# Reading a GspE surface through an antibody's side chains

The surface this antibody covers is largely helical and mixes two kinds of chemistry: exposed leucines and methionines, and a run of glutamates and aspartates beside them. It belongs to the type II secretion system protein GspE N-terminal domain-containing protein from Hydrogenobacter, and the sequence shown may be a single domain of it. All structures and binding effects described here were inferred by computation, and none was observed in an experiment.

The target sequence: MKDADIIKELIRRNKIRKEDVETFLREKNKDESILLFLVRKGIMSEDEALEFSQDLLMSQEDVKTKDILIDEGVLLEDRYLLYRVKDSTYAVPYSHIRTLELKGKTVVIYTGGIERITIPLKDEETARSLFDQILLNIERLYIR

The starting antibody Fv: VH: QVQLQESGPGLVKPSETLSLTCTVSGFSVSDFGGHWVRQAPGKGLEWLGVILVFGLPKYNTPFTSRLTISVDTSKNQFSLKLSSVTAADTAVYYCARWSRRATDHWGQGTLVTVSS VL: EIVLTQSPDFQSVTPKEKVTITCRASQSVGSYLHWYQQKPDQSPKLLIKHASTLQSGIPSRFSGSGSGTDFTLTINSLEAEDAATYYCQQSKSLPRTFGQGTKLEIK

Here is the predicted structure of the unmutated complex.
């Protein structure tokens, strides 16, 4: 994880100011991260830095998962998913999903007819991630 | 393939320092947090501490004065040093990966015996 | 520090039966509660993350539920290979803490 990503999120959360970044980068040691520098200088407490680190790590894993799915042709929108294969794009509203099957490296979507949409993924971990994310999005349809 | 493996001496004398290394493969220590857990014979799991991806450690309260966890990104390793050991420190020591606030991969564990 | 108390400490169970293990936290952990299985002489293995999310490669007979302070691990139709010790763990706060463990044996 690079200092640039950390700095961007720190600014977004108003933990540091954009105008102070050049000074911080000049003053920090080359072998320390920007977070370690901010703790060493007393600009952030250790507890703040630990909580920020845990949140940022989880965010980065979420972005990586989404990027992997996009590379596999799957884009998850709020109310539907898009699945692009060869020259076709399927749009599947979550409200139309009747059965969701996880089968090894494959997610199979059933919409109530004889048709099904079969999404092969590169590995079982990716297939599980897609399966779980679709379930989350279905559940969100029922939350007021 | 995500793997973690502990290495170090299996026998340590009382009052000396226990030193273990976790060598990882299939991921970079710069992308994930790493932590240490131990288990005394016949007992439960005890969390020792973590080192997050930025080299920021946090130790469990009883170990704050004796424990050091460090990372070496060039070797893809993280390490544990526990000073001033006693027989109560005899346990199987596990290193593990921190992912999405969970411990998703564990090393095989290594038994460290503290004895004269 | 958040204390996790599991119940029961020990249970002898018959194959094909439903098994329920509970974990109670001394203060809310939201959904940052995880379940691990440890077979004799083996490392722990993640079963359930974030209270209810099944880890990749784990059989669907395992499920988790709960939020806040009260959590349940369920094994529907126990199999012989499920004989193990089960631990809950919270990741809401540092330090991380484990429950004391629940040992399941097969009758």
């Amino acid at each position: 994880m690079k200092d640039a990503d950390i700095i961007k999120e720190l600014i977004r959360r108003n933990k540091i100011r954009k105008e102070d970044v050049e000074t911080f980068l000049r003053e920090k040691n080359k072998d320390e991260s920007i977070l370690l520098f901010l703790v060493r200088k007393g600009i952030m407490s250790e507890d703040e830095a630990l909580e920020f680190s845990q949140d940022l790590l989880m965010s980065q894993e979420d972005v990586k998962t989404k990027d992997i799915l996009i590379d596999e042709g799957v884009l998850l929108e709020d109310r539907y998913l898009l699945y692009r294969v060869k020259d076709s794009t399927y749009a599947v509203p979550y409200s139309h999903i009747r059965t969701l099957e996880l089968k090894g490296k494959t997610v199979v979507i059933y919409t109530g007819g004889i048709e099904r949409i079969t999404i092969p993924l590169k590995d079982e971990e990716t297939a599980r991630s897609l399966f779980d994310q679709i379930l989350l999005n279905i559940e969100r349809l029922y939350i007021r | 393939q995500v793997q973690l493996q502990e290495s170090g001496p299996g026998l340590v004398k009382p009052s000396e320092t226990l030193s273990l290394t976790c060598t990882v493969s299939g991921f970079s220590v710069s992308d994930f947090g790493g932590h240490w857990v131990r288990q005394a014979p016949g007992k439960g799991l005890e969390w020792l501490g973590v080192i997050l991806v930025f080299g920021l450690p946090k130790y469990n309260t009883p170990f704050t004065s004796r424990l050091t966890i460090s990372v070496d990104t060039s070797k893809n390793q993280f390490s544990l040093k526990l000073s001033s050991v006693t027989a109560a420190d005899t346990a199987v020591y596990y290193c593990a990966r921190w992912s999405r606030r969970a411990t998703d991969h564990w090393g095989q564990g290594t038994l460290v015996t503290v004895s004269s | 520090e958040i204390v996790l108390t599991q119940s029961p400490d020990f249970q002898s169970v018959t194959p094909k039966e439903k098994v329920t293990i509970t974990c109670r936290a001394s203060q809310s952990v939201g959904s940052y509660l995880h379940w691990y299985q440890q077979k004799p002489d083996q490392s722990p293995k993640l079963l359930i993350k974030h209270a209810s999310t099944l880890q990749s490669g784990i059989p669907s007979r395992f499920s988790g539920s709960g939020s806040g302070t009260d959590f349940t691990l369920t094994i529907n139709s126990l199999e012989a290979e499920d004989a193990a010790t089960y631990y809950c763990q919270q990741s809401k706060s540092l330090p991380r803490t484990f429950g004391q463990g629940t040992k399941l044996e097969i009758k």

Antibody residues are marked VH or VL and numbered sequentially along each chain, rather than by an antibody scheme. Each round was built on the best design so far, called the baseline, and compared with it.

At the outset, CDR-H2 lay against the target's hydrophobic residues, including Leu35, Leu50 and Leu57, while CDR-H3 faced its acidic stretch from Glu51 to Asp62. VL made a smaller footprint, at target Leu50, Gln54 and Arg128.

## Round 1: VH R101V

VH R101V, in CDR-H3, made the antibody far less likely to bind, by the model. VH Arg101 had formed salt bridges with target Glu51 and Asp55 while resting against target Gln54 and Met58. Valine has neither the charge nor the reach to do this, which probably explains the loss. The variant could not be placed reliably on the target, so its own contacts were unknown.

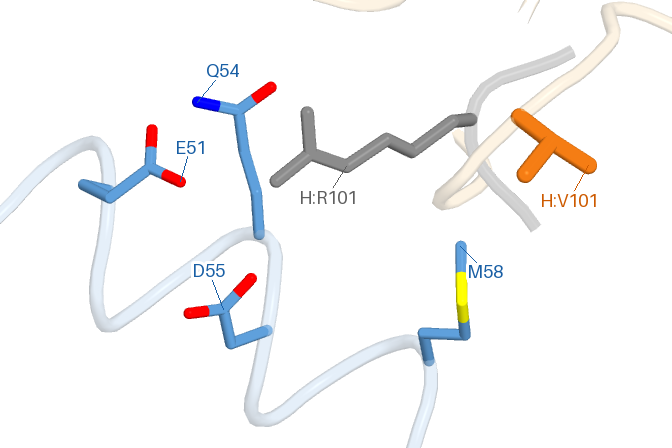
VH R101V laid onto the baseline pose, with the old side chain in gray, the new one in orange and target Glu51, Gln54, Asp55 and Met58 in blue. Each close-up shows one of several predicted models, with close polar atoms joined by dashes; some don't hold up in repeat predictions, and the text doesn't count them.

## Round 2: VH K58F / VL S56H

With VH K58F / VL S56H, the model rated binding less likely. In the baseline, VH Lys58 of CDR-H2 lay against target Leu50, and VL Ser56 of CDR-L2 against target Arg128. Both gave way to rings, which may have fitted these sites poorly. No dependable structure emerged, however, and the effect could not be assigned to either substitution.

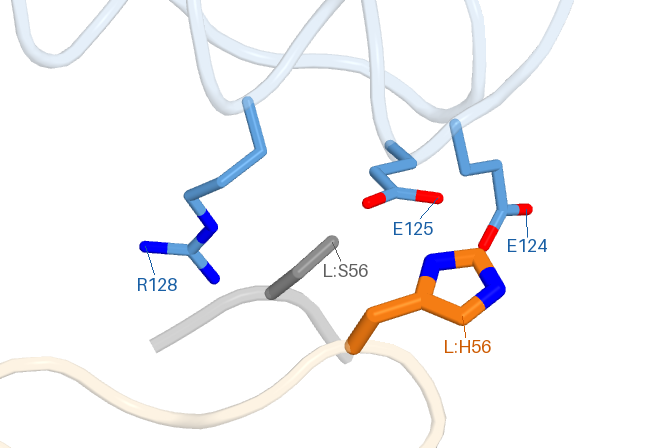
VL S56H beside target Glu124, Glu125 and Arg128.

## Round 3: VH R101Y

VH R101Y left the design far less likely to bind, by the model. Tyrosine is much larger than valine and can donate a hydrogen bond, yet it too gave no trustworthy pose. Bulk and polarity apparently could not replace a positive charge between target Glu51 and Asp55.

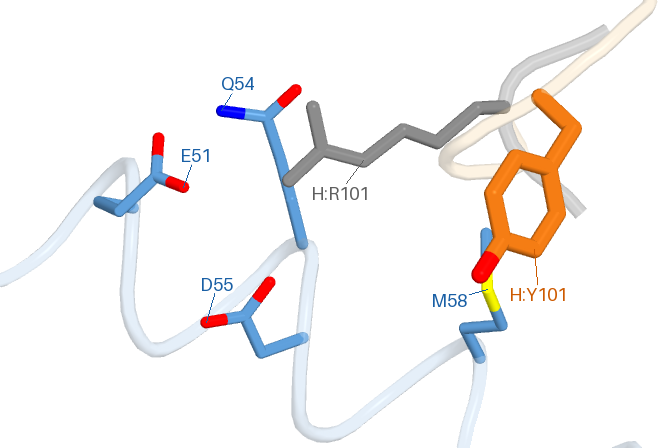
VH R101Y superimposed on the baseline pose, with target Glu51, Gln54, Asp55 and Met58.

## Round 4: VH S30N

Predicted binding was essentially unchanged by VH S30N, in CDR-H1, and the baseline stayed. VH Ser30 had shared a backbone-to-backbone hydrogen bond with target Met1, whereas asparagine only grazed that residue. This suggests that the bond, at the very end of the target chain, was worth little.

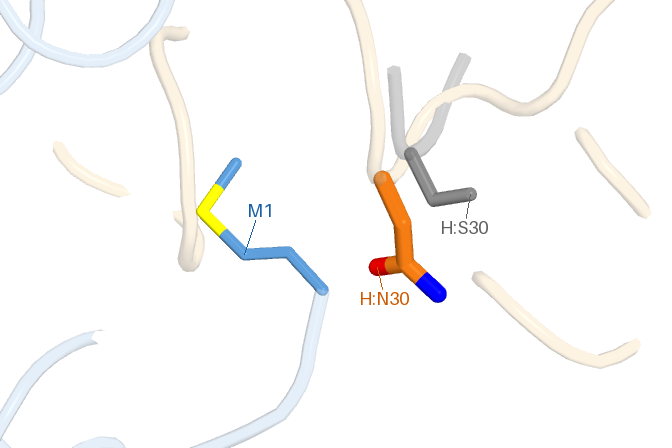
VH S30N next to target Met1.

## Round 5: VH R101L / VL Y32F

The model judged VH R101L / VL Y32F far less likely to bind, and found no convincing placement for it. VL Tyr32, in CDR-L1, had only brushed target Met58. Leucine at VH position 101 might suit that methionine, but it cannot pair with target Glu51 or Asp55. Given rounds 1 and 3, the missing arginine was the likelier cause, although the VL substitution was not tested alone.

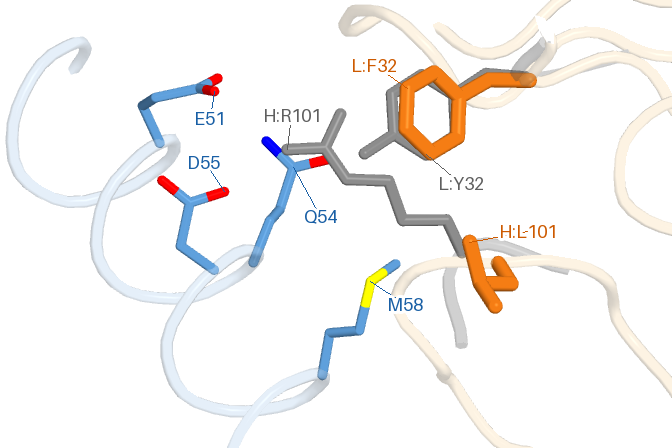
VH R101L / VL Y32F laid onto the baseline pose, near target Glu51, Gln54, Asp55 and Met58.

## Round 6: VH S30R/L52Q

Binding became far less likely in the model with VH S30R/L52Q. VH Ser30 had held the backbone of target Met1, and VH Leu52 of CDR-H2 had lightly touched target Leu50, Ser53 and Gln54. These modest contacts do not explain so large a drop, and the variant's pose was uncertain. Glutamine may have disturbed CDR-H2, or arginine may have crowded the edge of the site.

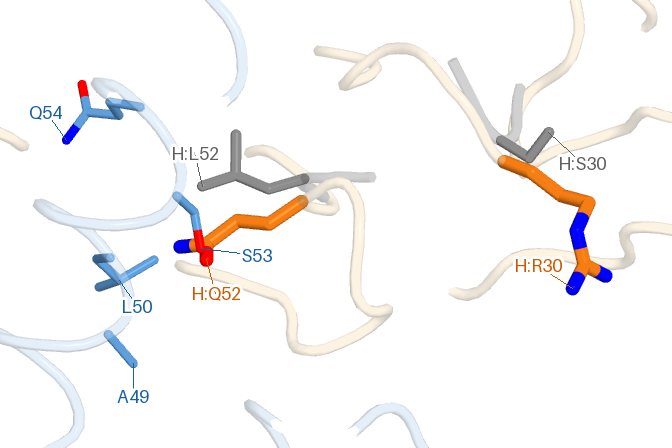
VH S30R/L52Q overlaid on the baseline pose, with target Ala49, Leu50, Ser53 and Gln54.

## Round 7: VH F54P/S99G

VH F54P/S99G was less likely to bind, by the model. VH Phe54 of CDR-H2 had nestled among target Met1, Ile6, Leu35 and Ser53, and VH Ser99 of CDR-H3 had hydrogen-bonded to target Glu61. Proline removes the aromatic ring and restricts the backbone, while glycine removes the hydroxyl and loosens the backbone. Either could have hurt, and there was no reliable pose to consult.

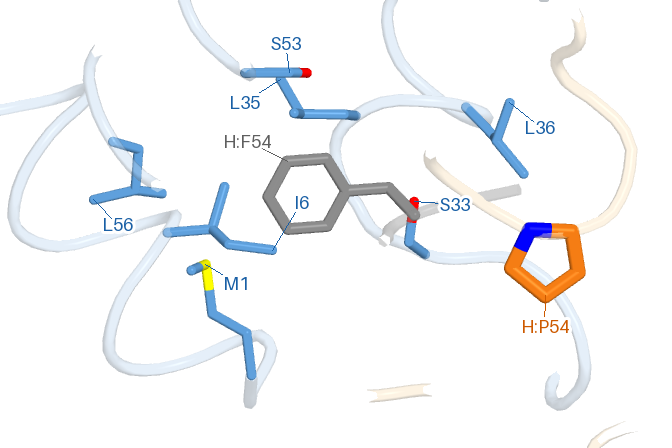
VH F54P laid onto the baseline pose, among target Met1, Ile6, Ser33, Leu35, Leu36, Ser53 and Leu56.

## Round 8: VH S99G

On its own, VH S99G made predicted binding far less likely. The complex was again poorly defined, plausibly because the hydrogen bond to target Glu61 was gone and the loop carrying VH Arg100 and Arg101 had become more flexible. The contacts do not explain why this fared worse than the pair in round 7.

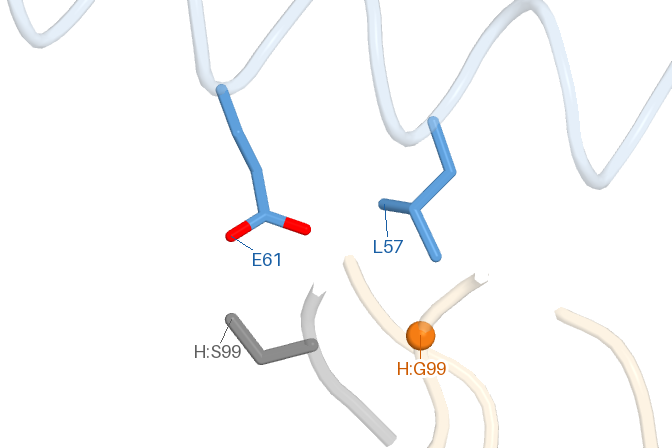
VH S99G superimposed on the baseline pose, beside target Leu57 and Glu61.

## Round 9: VH W98D

VH W98D, in CDR-H3, made the antibody more likely to bind, by the model, and became part of the baseline. VH Trp98 had leaned on target Gln54, whereas aspartate made no persistent contact with the target. Elsewhere, VL Thr53 came to rest against target Arg128.

The benefit was therefore probably indirect. Removing a bulky ring may have let the loop settle, or aspartate may have helped organize the antibody's nearby arginines.

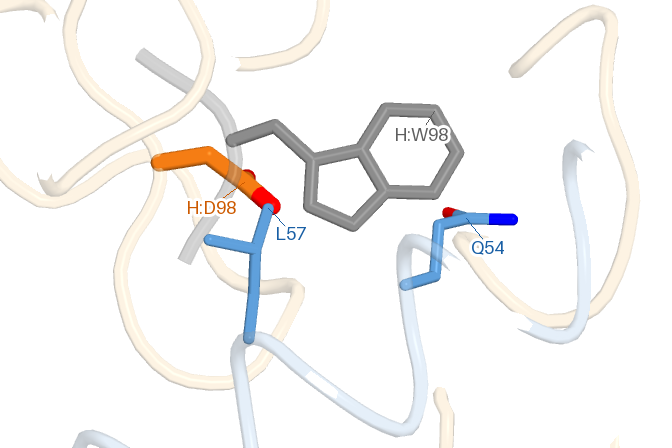
VH W98D with target Gln54 and Leu57.

## Round 10: VH L56I/K58N

The model found VH L56I/K58N about as likely to bind as the baseline, and the pair was not kept. Like the leucine before it, VH Ile56 touched target Ala49 and Leu50, and it also reached target Leu35 and Leu36. VH Asn58 preserved the contact with target Leu50. VH Leu52 drew closer to target Gln54 and Leu57, while VL Thr53 left target Arg128. This part of CDR-H2 seemed tolerant, but the extra contacts brought no net gain.

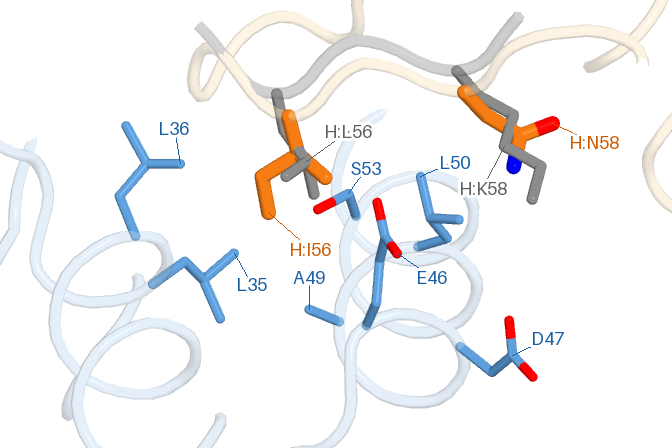
VH L56I/K58N facing target Leu35, Leu36, Glu46, Asp47, Ala49, Leu50 and Ser53.

## Round 11: VH S99G

Repeated on the baseline carrying VH Asp98, VH S99G was less likely to bind, by the model. This time the contacts could be read. Glycine only skimmed target Glu61, where serine had made a hydrogen bond, and neighbouring VH Arg100 lost its bond to the backbone of the same glutamate. The serine thus appeared both to hold the target and to position the next residue.

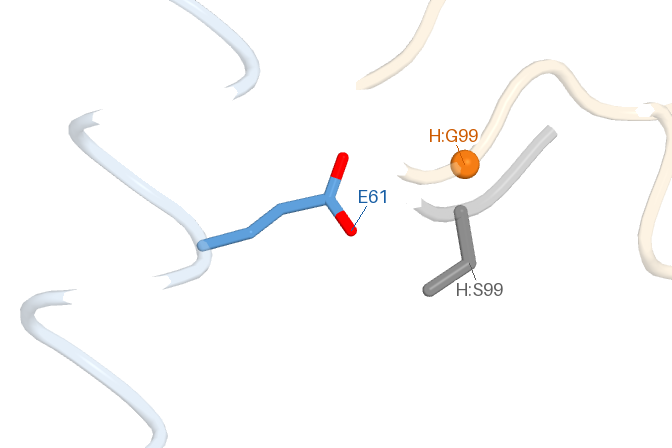
VH S99G next to target Glu61.

## Round 12: VH R100E / VL L54I

VH R100E / VL L54I came out far less likely to bind in the model, with no settled pose. VH Arg100 had made a salt bridge with target Asp62, hydrogen bonds with target Glu61 and Thr65, and contact with target Met58. VL Leu54 had bonded to target Arg128 through its backbone, which isoleucine could in principle still do. Reversing a charge beside two target acids was the more plausible cause, though the substitutions were not separated.

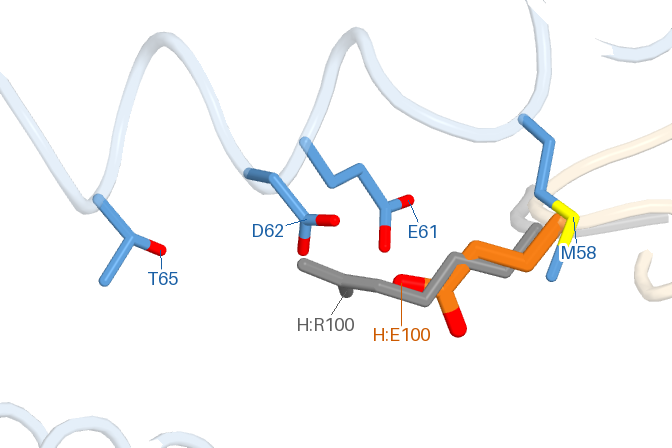
VH R100E with target Met58, Glu61, Asp62 and Thr65.

## Round 13: VH F32H

With VH F32H, in CDR-H1, the model rated binding more likely, and the substitution was carried forward. Both rings lay against target Glu61, and the contact between VL Thr53 and target Arg128 lapsed, so the contacts alone do not explain the gain. A smaller, polar ring may simply be a better neighbour for a carboxylate.

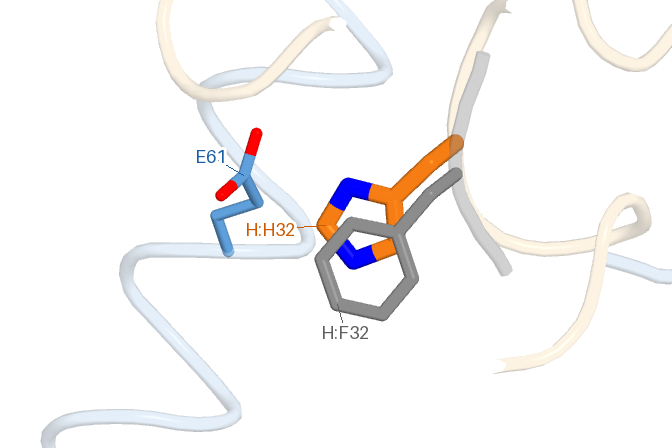
VH F32H against target Glu61.

## Round 14: VH S30V

VH S30V left the predicted likelihood of binding about level and was not retained. Serine by now only brushed target Met1, and valine made similarly faint contact with target Met1 and Leu57. Nearby, VH Phe54 traded its backbone hydrogen bond to target Ser33 for simple packing and slipped away from target Leu35 and Ser53. As in round 4, VH position 30 seemed indifferent to a modest change.

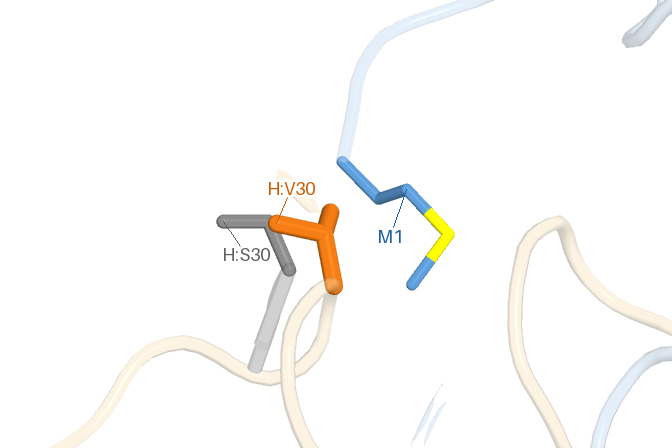
VH S30V beside target Met1.

## Round 15: VH V53L/F54G

VH V53L/F54G, in CDR-H2, was more likely to bind, by the model, and became the baseline. VH Val53 had rested only on target Leu57. The longer leucine reached target Met1, Ser53, Leu56 and Leu57 and made a backbone hydrogen bond to that serine, taking over much of the surface that VH Phe54 had covered. VH Gly54 kept the backbone bond to target Ser33.

VH Ser30 also regained hydrogen bonding with target Met1, and VH Lys58 formed a salt bridge with target Glu46. VH Leu52 lost contact with target Leu50, as did VH Leu56 with target Leu36. Glycine may have made room for leucine, but neither substitution was tested alone.

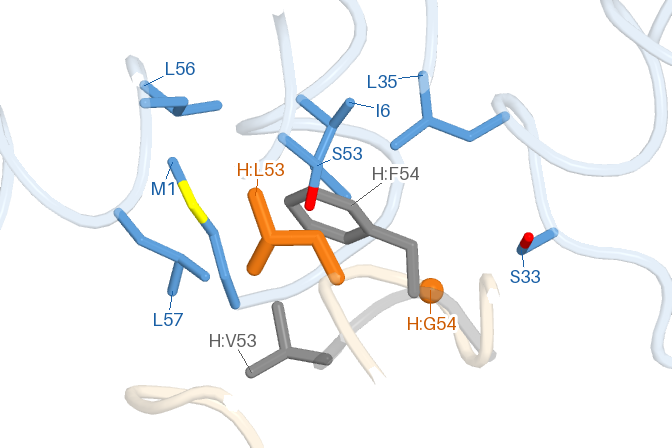
VH V53L/F54G among target Met1, Ile6, Ser33, Leu35, Ser53, Leu56 and Leu57.

## What this target wants from a binder

The best design overall carried VH F32H/V53L/F54G/W98D with VL unchanged. By the model, it was far more likely to bind than the start, and its interface was predicted with confidence.

Its sequence: VH: QVQLQESGPGLVKPSETLSLTCTVSGFSVSDHGGHWVRQAPGKGLEWLGVILLGGLPKYNTPFTSRLTISVDTSKNQFSLKLSSVTAADTAVYYCARDSRRATDHWGQGTLVTVSS VL: EIVLTQSPDFQSVTPKEKVTITCRASQSVGSYLHWYQQKPDQSPKLLIKHASTLQSGIPSRFSGSGSGTDFTLTINSLEAEDAATYYCQQSKSLPRTFGQGTKLEIK

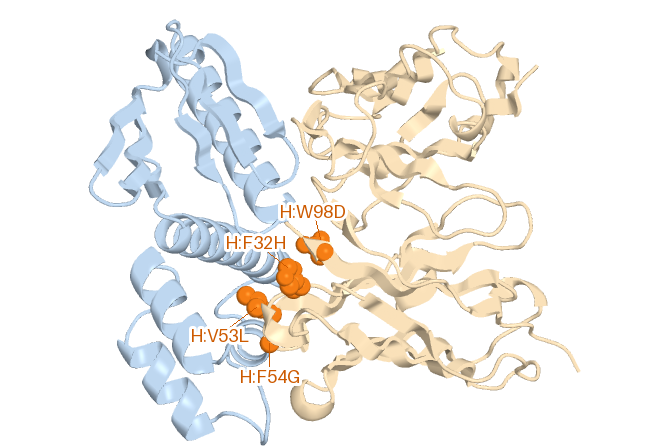
The whole final complex, with the target in pale blue, the antibody in pale orange and the side chains that differ from the start as orange spheres.

Above all, the predictions favored a CDR-H3 matched to the target's acids: VH Arg101 for target Glu51 and Asp55, VH Arg100 for target Glu61, Asp62 and Thr65, and the small hydroxyl of VH Ser99 for target Glu61. Around this core, they preferred histidine to phenylalanine at VH position 32 and aspartate to tryptophan at VH position 98.

On the hydrophobic patch, they favored aliphatic side chains, with VH Leu53, paired with VH Gly54, covering target Met1, Leu56 and Leu57. Leucine or isoleucine served at VH position 56, and VH position 30 accepted serine, asparagine or valine.

The predictions argued against neutral replacements for VH Arg101 and against glycine at VH position 99. Less certainly, because each came with another substitution, they disfavored an acid at VH position 100, proline at VH position 54, and the pairs VH S30R/L52Q and VH K58F / VL S56H.